# Designing a minibinder against the Tox-REase-5 domain protein of *Thiomonas* sp. FB-6

The target is a Tox-REase-5 domain-containing protein. The site poses a mixed chemical problem: exposed aromatic and other hydrophobic side chains sit beside a strongly basic surface, with polar loops at the edge. A binder has to cover the greasy part without wasting the charge around it.

Target sequence: MAAFAIPLIESAVAALGGWLLRAAAVIAGAGVAQMAGKEKDDTRARTSVQEMTRDDRPCKDCPPRAGWRAPTKHSMTRAARFYQWRVTGWPYDEVKWKWSEEWQWRGKDFDGFVSDPCLIQEAKGDYDKFLVMEWAKRSFQGFDPMRREIEKRGAIAKAHPPTRVKYYFQGRMTLEAMRDTLLKSGVEFVHYP

The binder is a 63-residue minibinder with two helices joined by a loop. The model finds no reliable placement for it at the outset.

Starting binder: RPFTEEDAIREFLRAYPGIKRRYRARQAAADDDADDIAVREEEDLIGVFLEKFDAVEEARRRQ

Predicted structure:
Amino acid sequence: MAAFAIPLIESAVAALGGWLLRAAAVIAGAGVAQMAGKEKDDTRARTSVQEMTRDDRPCKDCPPRAGWRAPTKHSMTRAARFYQWRVTGWPYDEVKWKWSEEWQWRGKDFDGFVSDPCLIQEAKGDYDKFLVMEWAKRSFQGFDPMRREIEKRGAIAKAHPPTRVKYYFQGRMTLEAMRDTLLKSGVEFVHYP
Amino acid sequence: RPFTEEDAIREFLRAYPGIKRRYRARQAAADDDADDIAVREEEDLIGVFLEKFDAVEEARRRQ
């Protein structure tokens, strides 16, 4: 008679553990977090035509302008959702933390879009802890998909000039881990903690 | 009651196979958002653990 144990199966524990552990630490970082930064991003129409003197002027020729802003329900920590708001200034679900407004274009979700200067924005919260803590470093498998995402976003920008893509990294170590891919993909990037 | 690294590993091992299955399915369907979604799902799973560790450490600093 064969007996076997599946030590990692805990369906009831998983359900309770997963939901109960999403926590409030997200809110603590909001201090000077930019009421101003959220302010008036909806003025794109007003500024898009008038900034004609810069190379990245709003778009007679900005292909992603054909997209639209819509609430998008992705699984995210509260800290990551808040960081995306710090980058884009676009509304998110402040009550239940279930959605963020993002830019829909070509069947894809982009975190943000600024018509003037034709810039797609991608926000990457704090992944540095996954590079430092040994258990997290051995567990987290998301850096390779992140590299592939960066490559795909760079390819989109190259296929639709004058589209620009900029990645905002909250974590400097994560930016440095992605640097080779970012450079090879031709996307802009910045450490924005 | 303190959340431990052993708790985090246990919960990760229980949940990650589902994340991986969904990632593979989205890749097979040529979903251009597959990579971003996989990153976000792992971030959500592990990030909750990291936030719990930060909260424990914050409480210790305030005693």
């Amino acid at each position: 008679m064969a007996a076997f144990a599946i030590p990692l199966i805990e369906s009831a524990v998983a359900a309770l553990g997963g939901w109960l552990l999403r926590a409030a630490a997200v809110i603590a970082g909001a201090g000077v977090a930019q009421m101003a930064g959220k302010e008036k991003d909806d003025t794109r129409a007003r500024t898009s035509v008038q900034e004609m003197t810069r190379d990245d002027r709003p778009c007679k020729d900005c292909p992603p302008r054909a997209g639209w802003r819509a609430p998008t329900k992705h699984s995210m920590t509260r800290a990551a959702r808040f960081y995306q708001w710090r980058v884009t200034g676009w509304p998110y679900d402040e009550v239940k933390w279930k959605w963020s407004e993002e830019w829909q274009w070509r069947g894809k979700d982009f975190d943000g879009f600024v018509s003037d200067p034709c810039l797609i924005q991608e926000a990457k919260g704090d992944y540095d802890k996954f590079l430092v803590m040994e258990w997290a470093k051995r567990s987290f498998q998301g850096f390779d998909p992140m590299r592939r995402e960066i490559e795909k976003r760079g390819a989109i920008a190259k296929a639709h000039p004058p589209t620009r893509v900029k990645y905002y990294f909250q974590g400097r170590m994560t930016l440095e881990a992605m640097r080779d891919t970012l450079l090879k993909s031709g996307v802009e990037f910045v450490h924005y903690p | 009651r303190p959340f431990t690294e052993e708790d985090a590993i246990r919960e990760f091992l229980r949940a990650y196979p589902g994340i991986k299955r969904r990632y593979r399915a989205r890749q097979a369907a040529a979903d251009d958002d597959a990579d971003d979604i996989a990153v976000r799902e792992e971030e959500d799973l592990i990030g909750v653990f990291l936030e719990k560790f930060d909260a424990v450490e914050e409480a210790r600093r305030r005693q």

Structures and outcomes here are all computed, not measured: each binding change is read from how a structure prediction model rates the variant's interface. Each swap is made on the working design, meaning the best one so far.

## 1. F12N

This swap replaces F12, on the binder's helix 1, with asparagine. Predicted binding verdict for F12N: improved. N12 makes no lasting contact with the target, and the starting pose is too uncertain to show what F12 was doing. The contacts therefore don't explain the gain. N12 enters the working design.

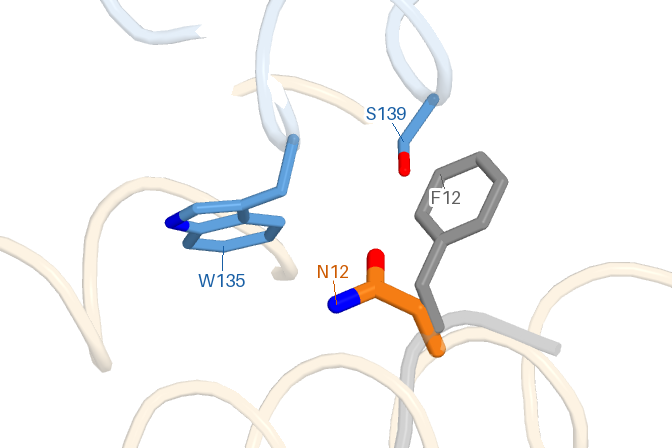
Close-up of F12N, old side chain gray and new one orange, with target residues W135 and S139 in blue. The close-ups each come from a single predicted structure, whose polar contacts are dashed; the text counts only contacts that most of the models share.

## 2. Y16L and R40Q

This design changes Y16 on helix 1 to leucine and R40 on helix 2 to glutamine. With both swaps, the binder is expected to bind less tightly. Before them, Y16 touches and hydrogen-bonds the target's Q141, while R40 lies against H74, hydrogen-bonds Q84 and pairs with the acidic E102 and D111. Afterwards neither residue can be placed reliably. Lost charge pairing at position 40 may contribute, but the two swaps are not separated. The working design stays as it was.

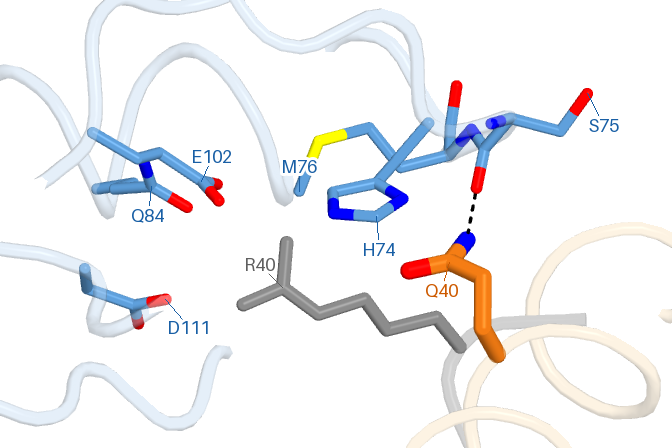
Close-up of R40Q, with target residues H74, S75, M76, Q84, E102 and D111.

## 3. D54E

Here D54 on helix 2 becomes glutamate. If D54E is applied to the binder, predicted binding stays about flat. D54 has no lasting target contact; E54 reaches the target's L16, and the binder's Y16 gains a hydrogen bond to the backbone of S139. The acidic charge is unchanged, which probably explains why so little moves. The swap is not kept.

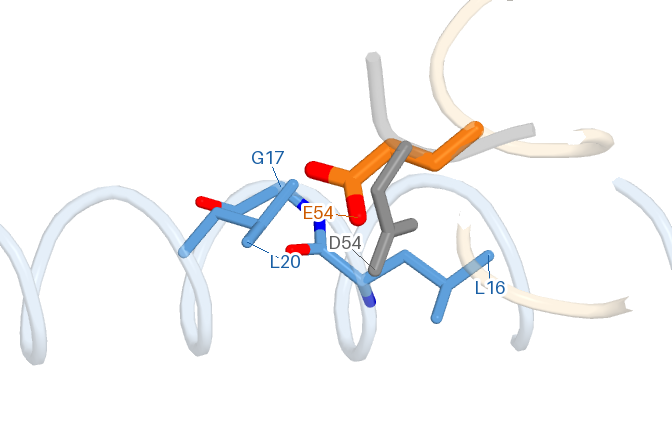
Close-up of D54E, the old binder laid onto the new pose, with target residues L16, G17 and L20.

## 4. D44Y

This swap puts tyrosine in place of D44 on helix 2. Due to D44Y, the interaction is predicted to be reinforced. D44 hydrogen-bonds S75 and the backbone of T77 in the target, and touches S75 and M76. Y44 keeps the contacts with S75 and M76 but shows neither hydrogen bond, so the listed contacts alone don't account for the gain. Y44 joins N12 in the working design.

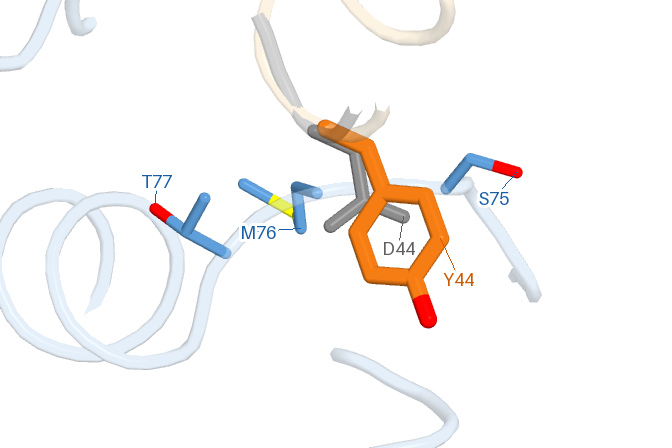
Close-up of D44Y, with target residues S75, M76 and T77.

## 5. N12F

Position 12 returns to phenylalanine, now alongside Y44. Predicted binding verdict for N12F: improved, by a large margin. N12 only grazes the target's W135 and S139, whereas F12 sits against F130 and W135. The pose shifts, bringing the binder's L13 to W135 and Y16 to F140 and the backbone of Q141; E5 and A8 leave W135. An aromatic side chain plausibly suits this aromatic patch, although that leaves the result of design 1 unexplained. F12 is carried forward.

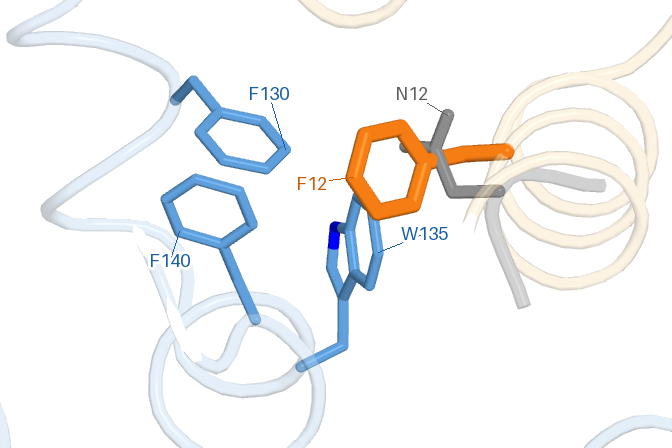
Close-up of N12F, the old binder laid onto the new pose, with target residues F130, W135 and F140.

## 6. Y44F

This swap removes only the hydroxyl of Y44. With Y44F, the binder is expected to bind far less tightly. F44 still meets the target's S75 and M76 but loses T77. The pose shifts too: the binder's F12 trades F130 for I9, Y16 loses its hydrogen bond to the Q141 backbone, and Y23 moves from P145 to S75. The likeliest reason is the lost polarity beside a polar loop, though no hydrogen bond from Y44 is seen beforehand. Y44 stays.

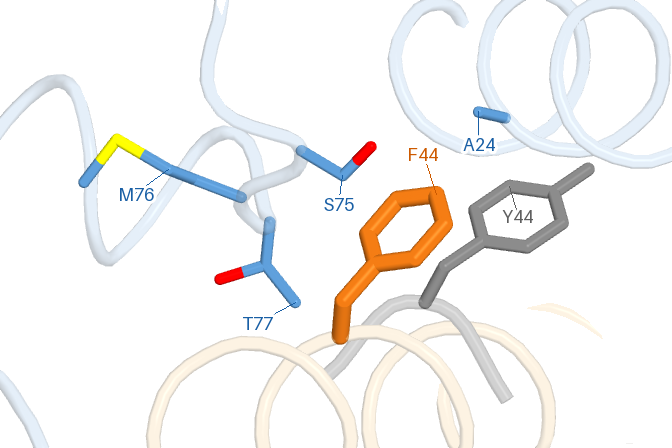
Close-up of Y44F, the old binder laid onto the new pose, with target residues A24, S75, M76 and T77.

## 7. F53H

F53 on helix 2 becomes histidine. If F53H is applied to the binder, binding is predicted to go down sharply. F53 rests against the target's M133; H53 meets L20 instead. In the shifted pose, the binder's I9 and L13 leave W135 and F12 leaves F130, while D32 and D33 move against K108. Histidine is more polar than phenylalanine, which probably suits M133 less well. The working design is unchanged.

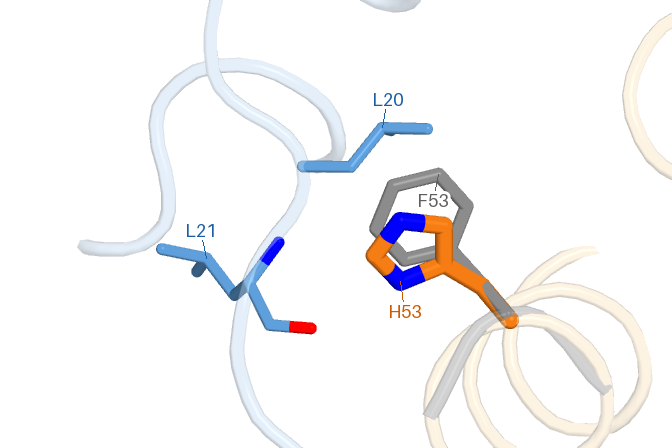
Close-up of F53H, the old binder laid onto the new pose, with target residues L20 and L21.

## 8. Y23R

Y23 on helix 1 becomes arginine. Due to Y23R, the interaction is predicted to be badly undermined. Y23 touches the target's P145 and hydrogen-bonds R148. R23 turns to Q141 and the backbone of S139, hydrogen-bonding both, but the shifted pose costs F12 its contact with F130, L13 its contact with W135 and Y16 its contact with F140. A positive side chain is probably a poor neighbor for R148. Y23 stays.

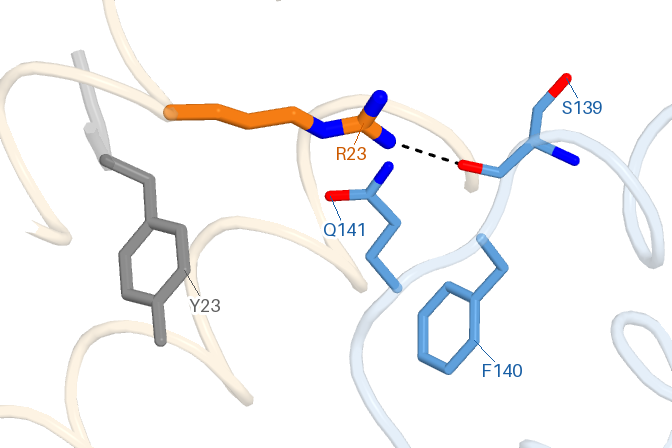
Close-up of Y23R, the old binder laid onto the new pose, with target residues S139, F140 and Q141.

## 9. F12M

This swap keeps position 12 hydrophobic but not aromatic. Predicted binding verdict for F12M: much worsened. M12 still meets the target's W135 but no longer F130. With the pose shifted, the binder's I9 and L13 also leave W135 and Y16 leaves F140, while D32 and D33 gain contacts around K108 and D109. Losing the aromatic ring is the likely cause. F12 stays.

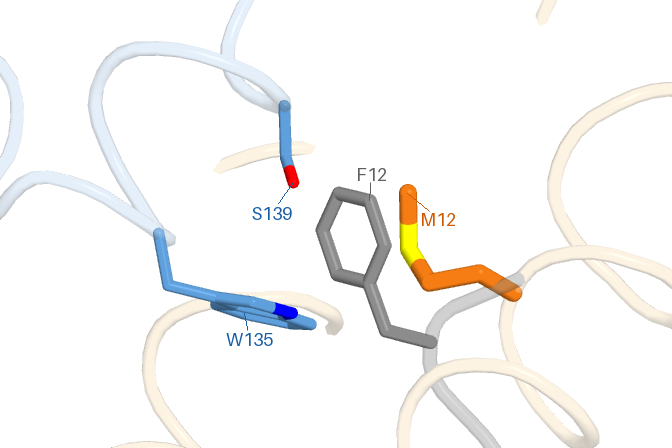
Close-up of F12M, the old binder laid onto the new pose, with target residues W135 and S139.

## 10. F53A

F53 is cut back to alanine. With F53A, the binder is expected to bind far less tightly. The contact with the target's M133 disappears and A53 makes no lasting one. The pose shifts, and the binder's F12, L13 and Y16 lose F130, W135 and F140 respectively. Alanine is probably too small to fill the space. The working design still carries F53.

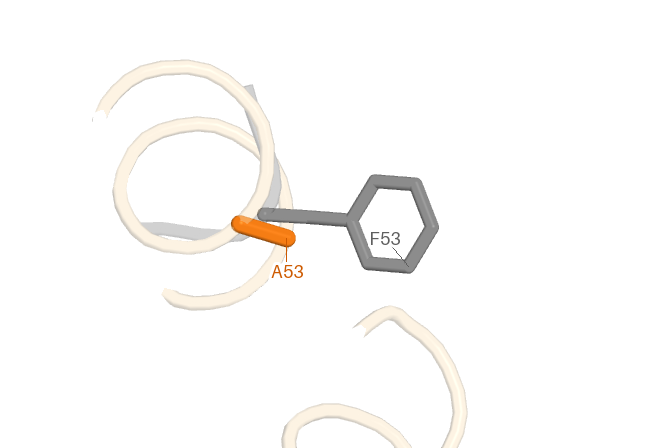
Close-up of F53A, the old binder laid onto the new pose, with no target residue close enough to be drawn.

## 11. E42V and F49R

Two helix 2 residues change: E42 to valine and F49 to arginine. If both are applied to the binder, binding is predicted to go down sharply. E42 lies against the target's F140 and P145, and V42 keeps only F140. F49 covers F130, M133 and W135, while R49 makes no lasting contact. A charged side chain likely fits that hydrophobic patch badly, but the pair doesn't show which swap does the harm. Neither is kept.

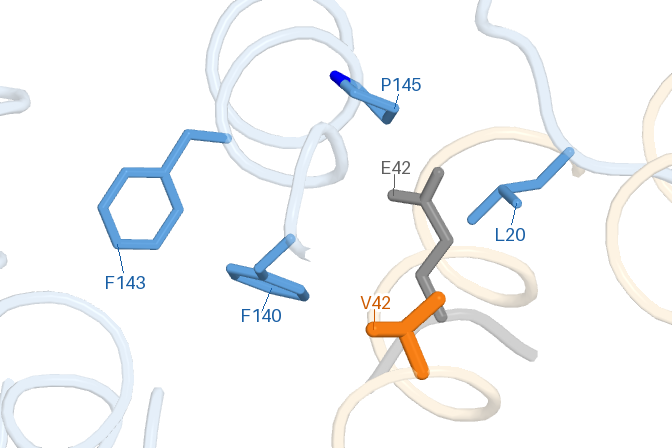
Close-up of E42V, with target residues L20, F140, F143 and P145.

## 12. D35Q

D35, near the start of helix 2, becomes glutamine. Due to D35Q, the interaction is predicted to be badly undermined. D35 forms salt bridges with the target's R148 and K152; with Q35 the model can no longer settle on a placement. Glutamine is polar but uncharged, so the lost charge pairing is the probable reason. D35 stays.

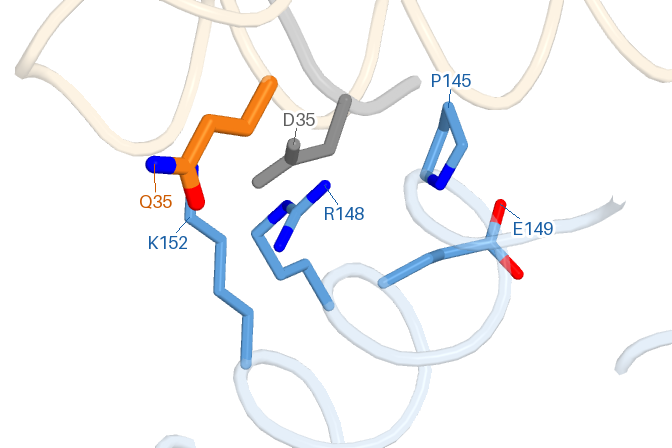
Close-up of D35Q, the variant laid onto the earlier design's pose, with target residues P145, R148, E149 and K152.

## 13. Y23R and G47D

Y23R returns, now paired with G47D on helix 2. Predicted binding verdict for the pair: much worsened. R23 again leaves the target's P145 and R148 for S139 and Q141. D47 gains a salt bridge with K129 and contact with T77, where G47 has only marginal contact. The pose is different, and Y23R alone is also predicted to be far worse, so the new charge pair evidently doesn't make up the loss. Neither swap is kept.

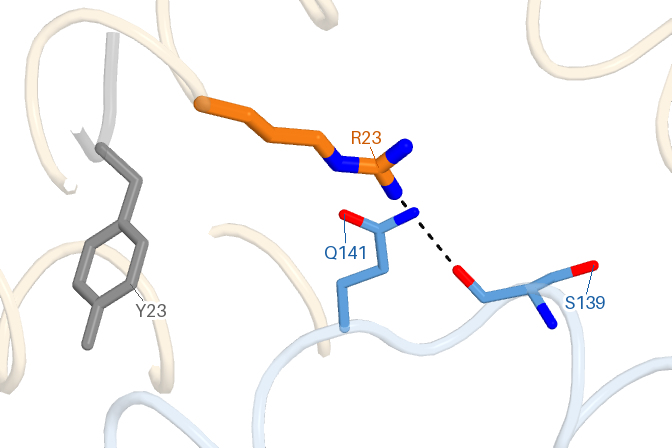
Close-up of Y23R, the old binder laid onto the new pose, with target residues S139 and Q141.

## 14. E57K

E57, toward the end of helix 2, becomes lysine. With E57K, the binder is expected to bind far less tightly. E57 forms a salt bridge with the target's K129; K57 has no reliable placement. Reversing the charge would set two positive side chains against each other, a likely reason for the loss. E57 stays.

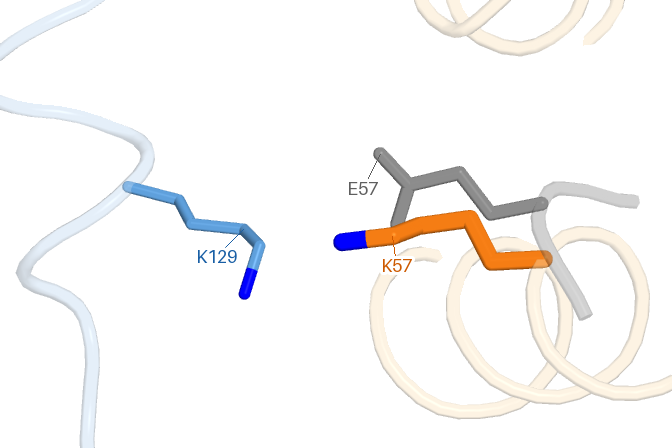
Close-up of E57K, with target residue K129.

## 15. V39A and F53L

Two more helix 2 residues change: V39 to alanine and F53 to leucine. If both are applied to the binder, binding is predicted to go up. A39 keeps the target's P145 and M146 but gives up E149; L53 keeps M133 and adds K129. The binder's E43 now sits near the like-charged E149. Leucine probably works at 53 because it stays bulky and hydrophobic, but the two swaps are not separated. Both enter the working design.

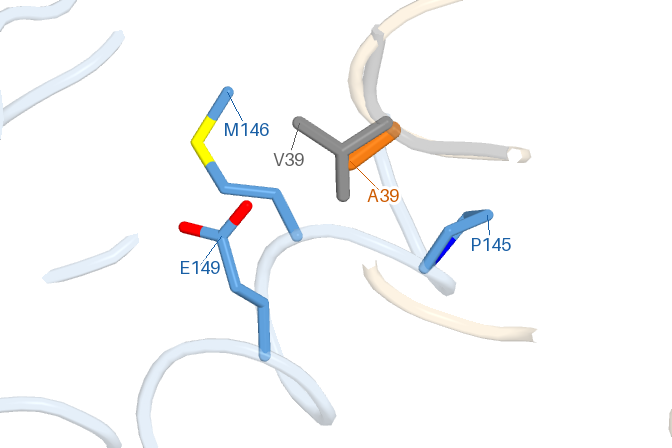
Close-up of V39A, the old binder laid onto the new pose, with target residues P145, M146 and E149.

## 16. E5W

E5, near the start of helix 1, becomes tryptophan. Due to E5W, the interaction is predicted to be badly undermined. E5 has only a fleeting contact with the target's M133, and W5 cannot be placed reliably. So little contact beforehand leaves the size of the loss unexplained. E5 stays.

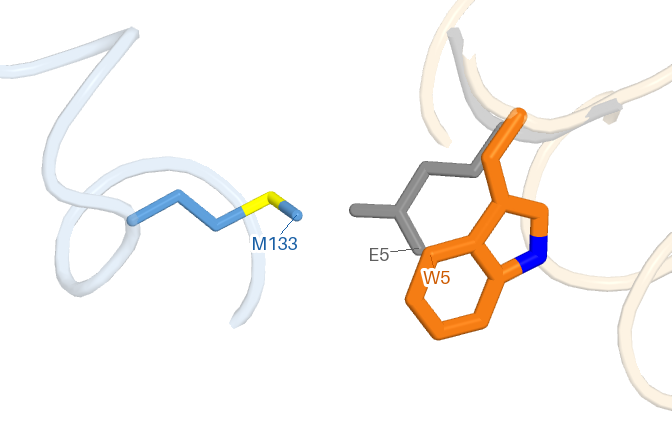
Close-up of E5W, the variant laid onto the earlier design's pose, with target residue M133.

## 17. Y44D

Position 44 goes back to aspartate, this time with A39 and L53 present. Predicted binding verdict for Y44D: about steady. D44 hydrogen-bonds the target's S75 but gives up M76 and T77. The new polar contact may offset the lost ones. The working design keeps Y44.

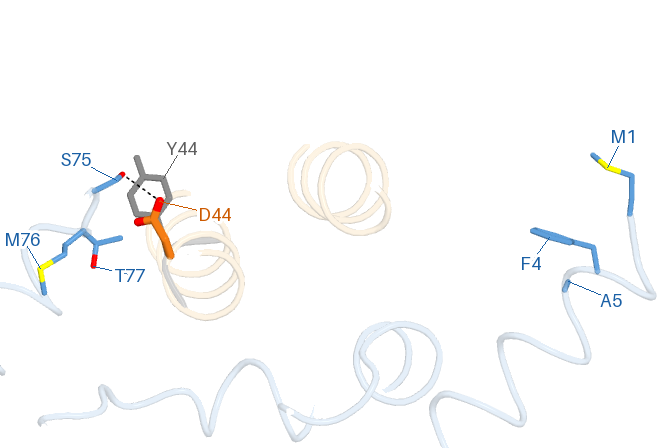
Close-up of Y44D, with target residues M1, F4, A5, S75, M76 and T77.

## The final design

The best design overall is the one from design 15. It differs from the start by V39A, D44Y and F53L, and is predicted to bind far better, with a confidently modelled interface.

Final binder: RPFTEEDAIREFLRAYPGIKRRYRARQAAADDDADDIAAREEEYLIGVFLEKLDAVEEARRRQ

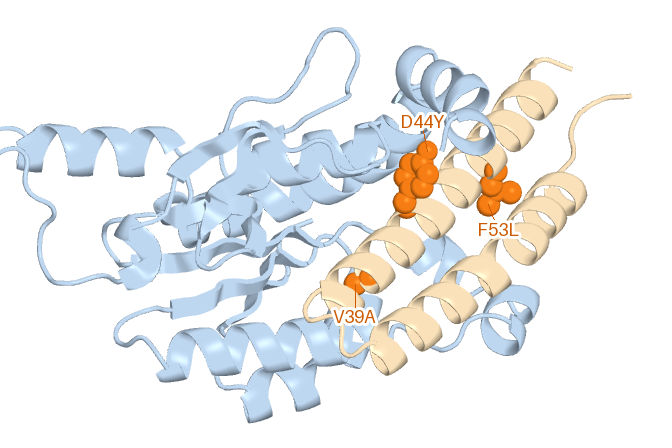
The whole final complex, target pale blue and binder pale orange, with side chains that differ from the start as orange spheres.

## What this target wants from a binder

The predictions favor a hydrophobic core flanked by acidic side chains. In the core, binder F12 meets the target's F130 and W135. Once Y44 is present, phenylalanine is favored there over both asparagine and methionine, though asparagine did better in the unsettled starting context. I9, L13 and F49 cover the same patch; arginine at 49 looks unwise, but was tried only alongside E42V. Position 53, against M133, favors bulky hydrophobic side chains: histidine and alanine fare far worse, while leucine is acceptable, at least with A39.

Around that core, the target's basic residues call for acidic partners. D35 faces R148 and K152, and E57 faces K129; neutralizing the first or reversing the second is predicted to be very costly. D32 and D33 pair with K108 in the final model, but were never varied.

Y23 is best left as tyrosine beside P145 and R148, since arginine fails there both alone and with G47D. Position 44, by the S75–T77 loop, accepts tyrosine or aspartate but not phenylalanine, which suggests a need for polarity. Y16 and R40 are worth keeping, though they were only changed together. Tryptophan at position 5 is best avoided, for reasons the contacts don't reveal.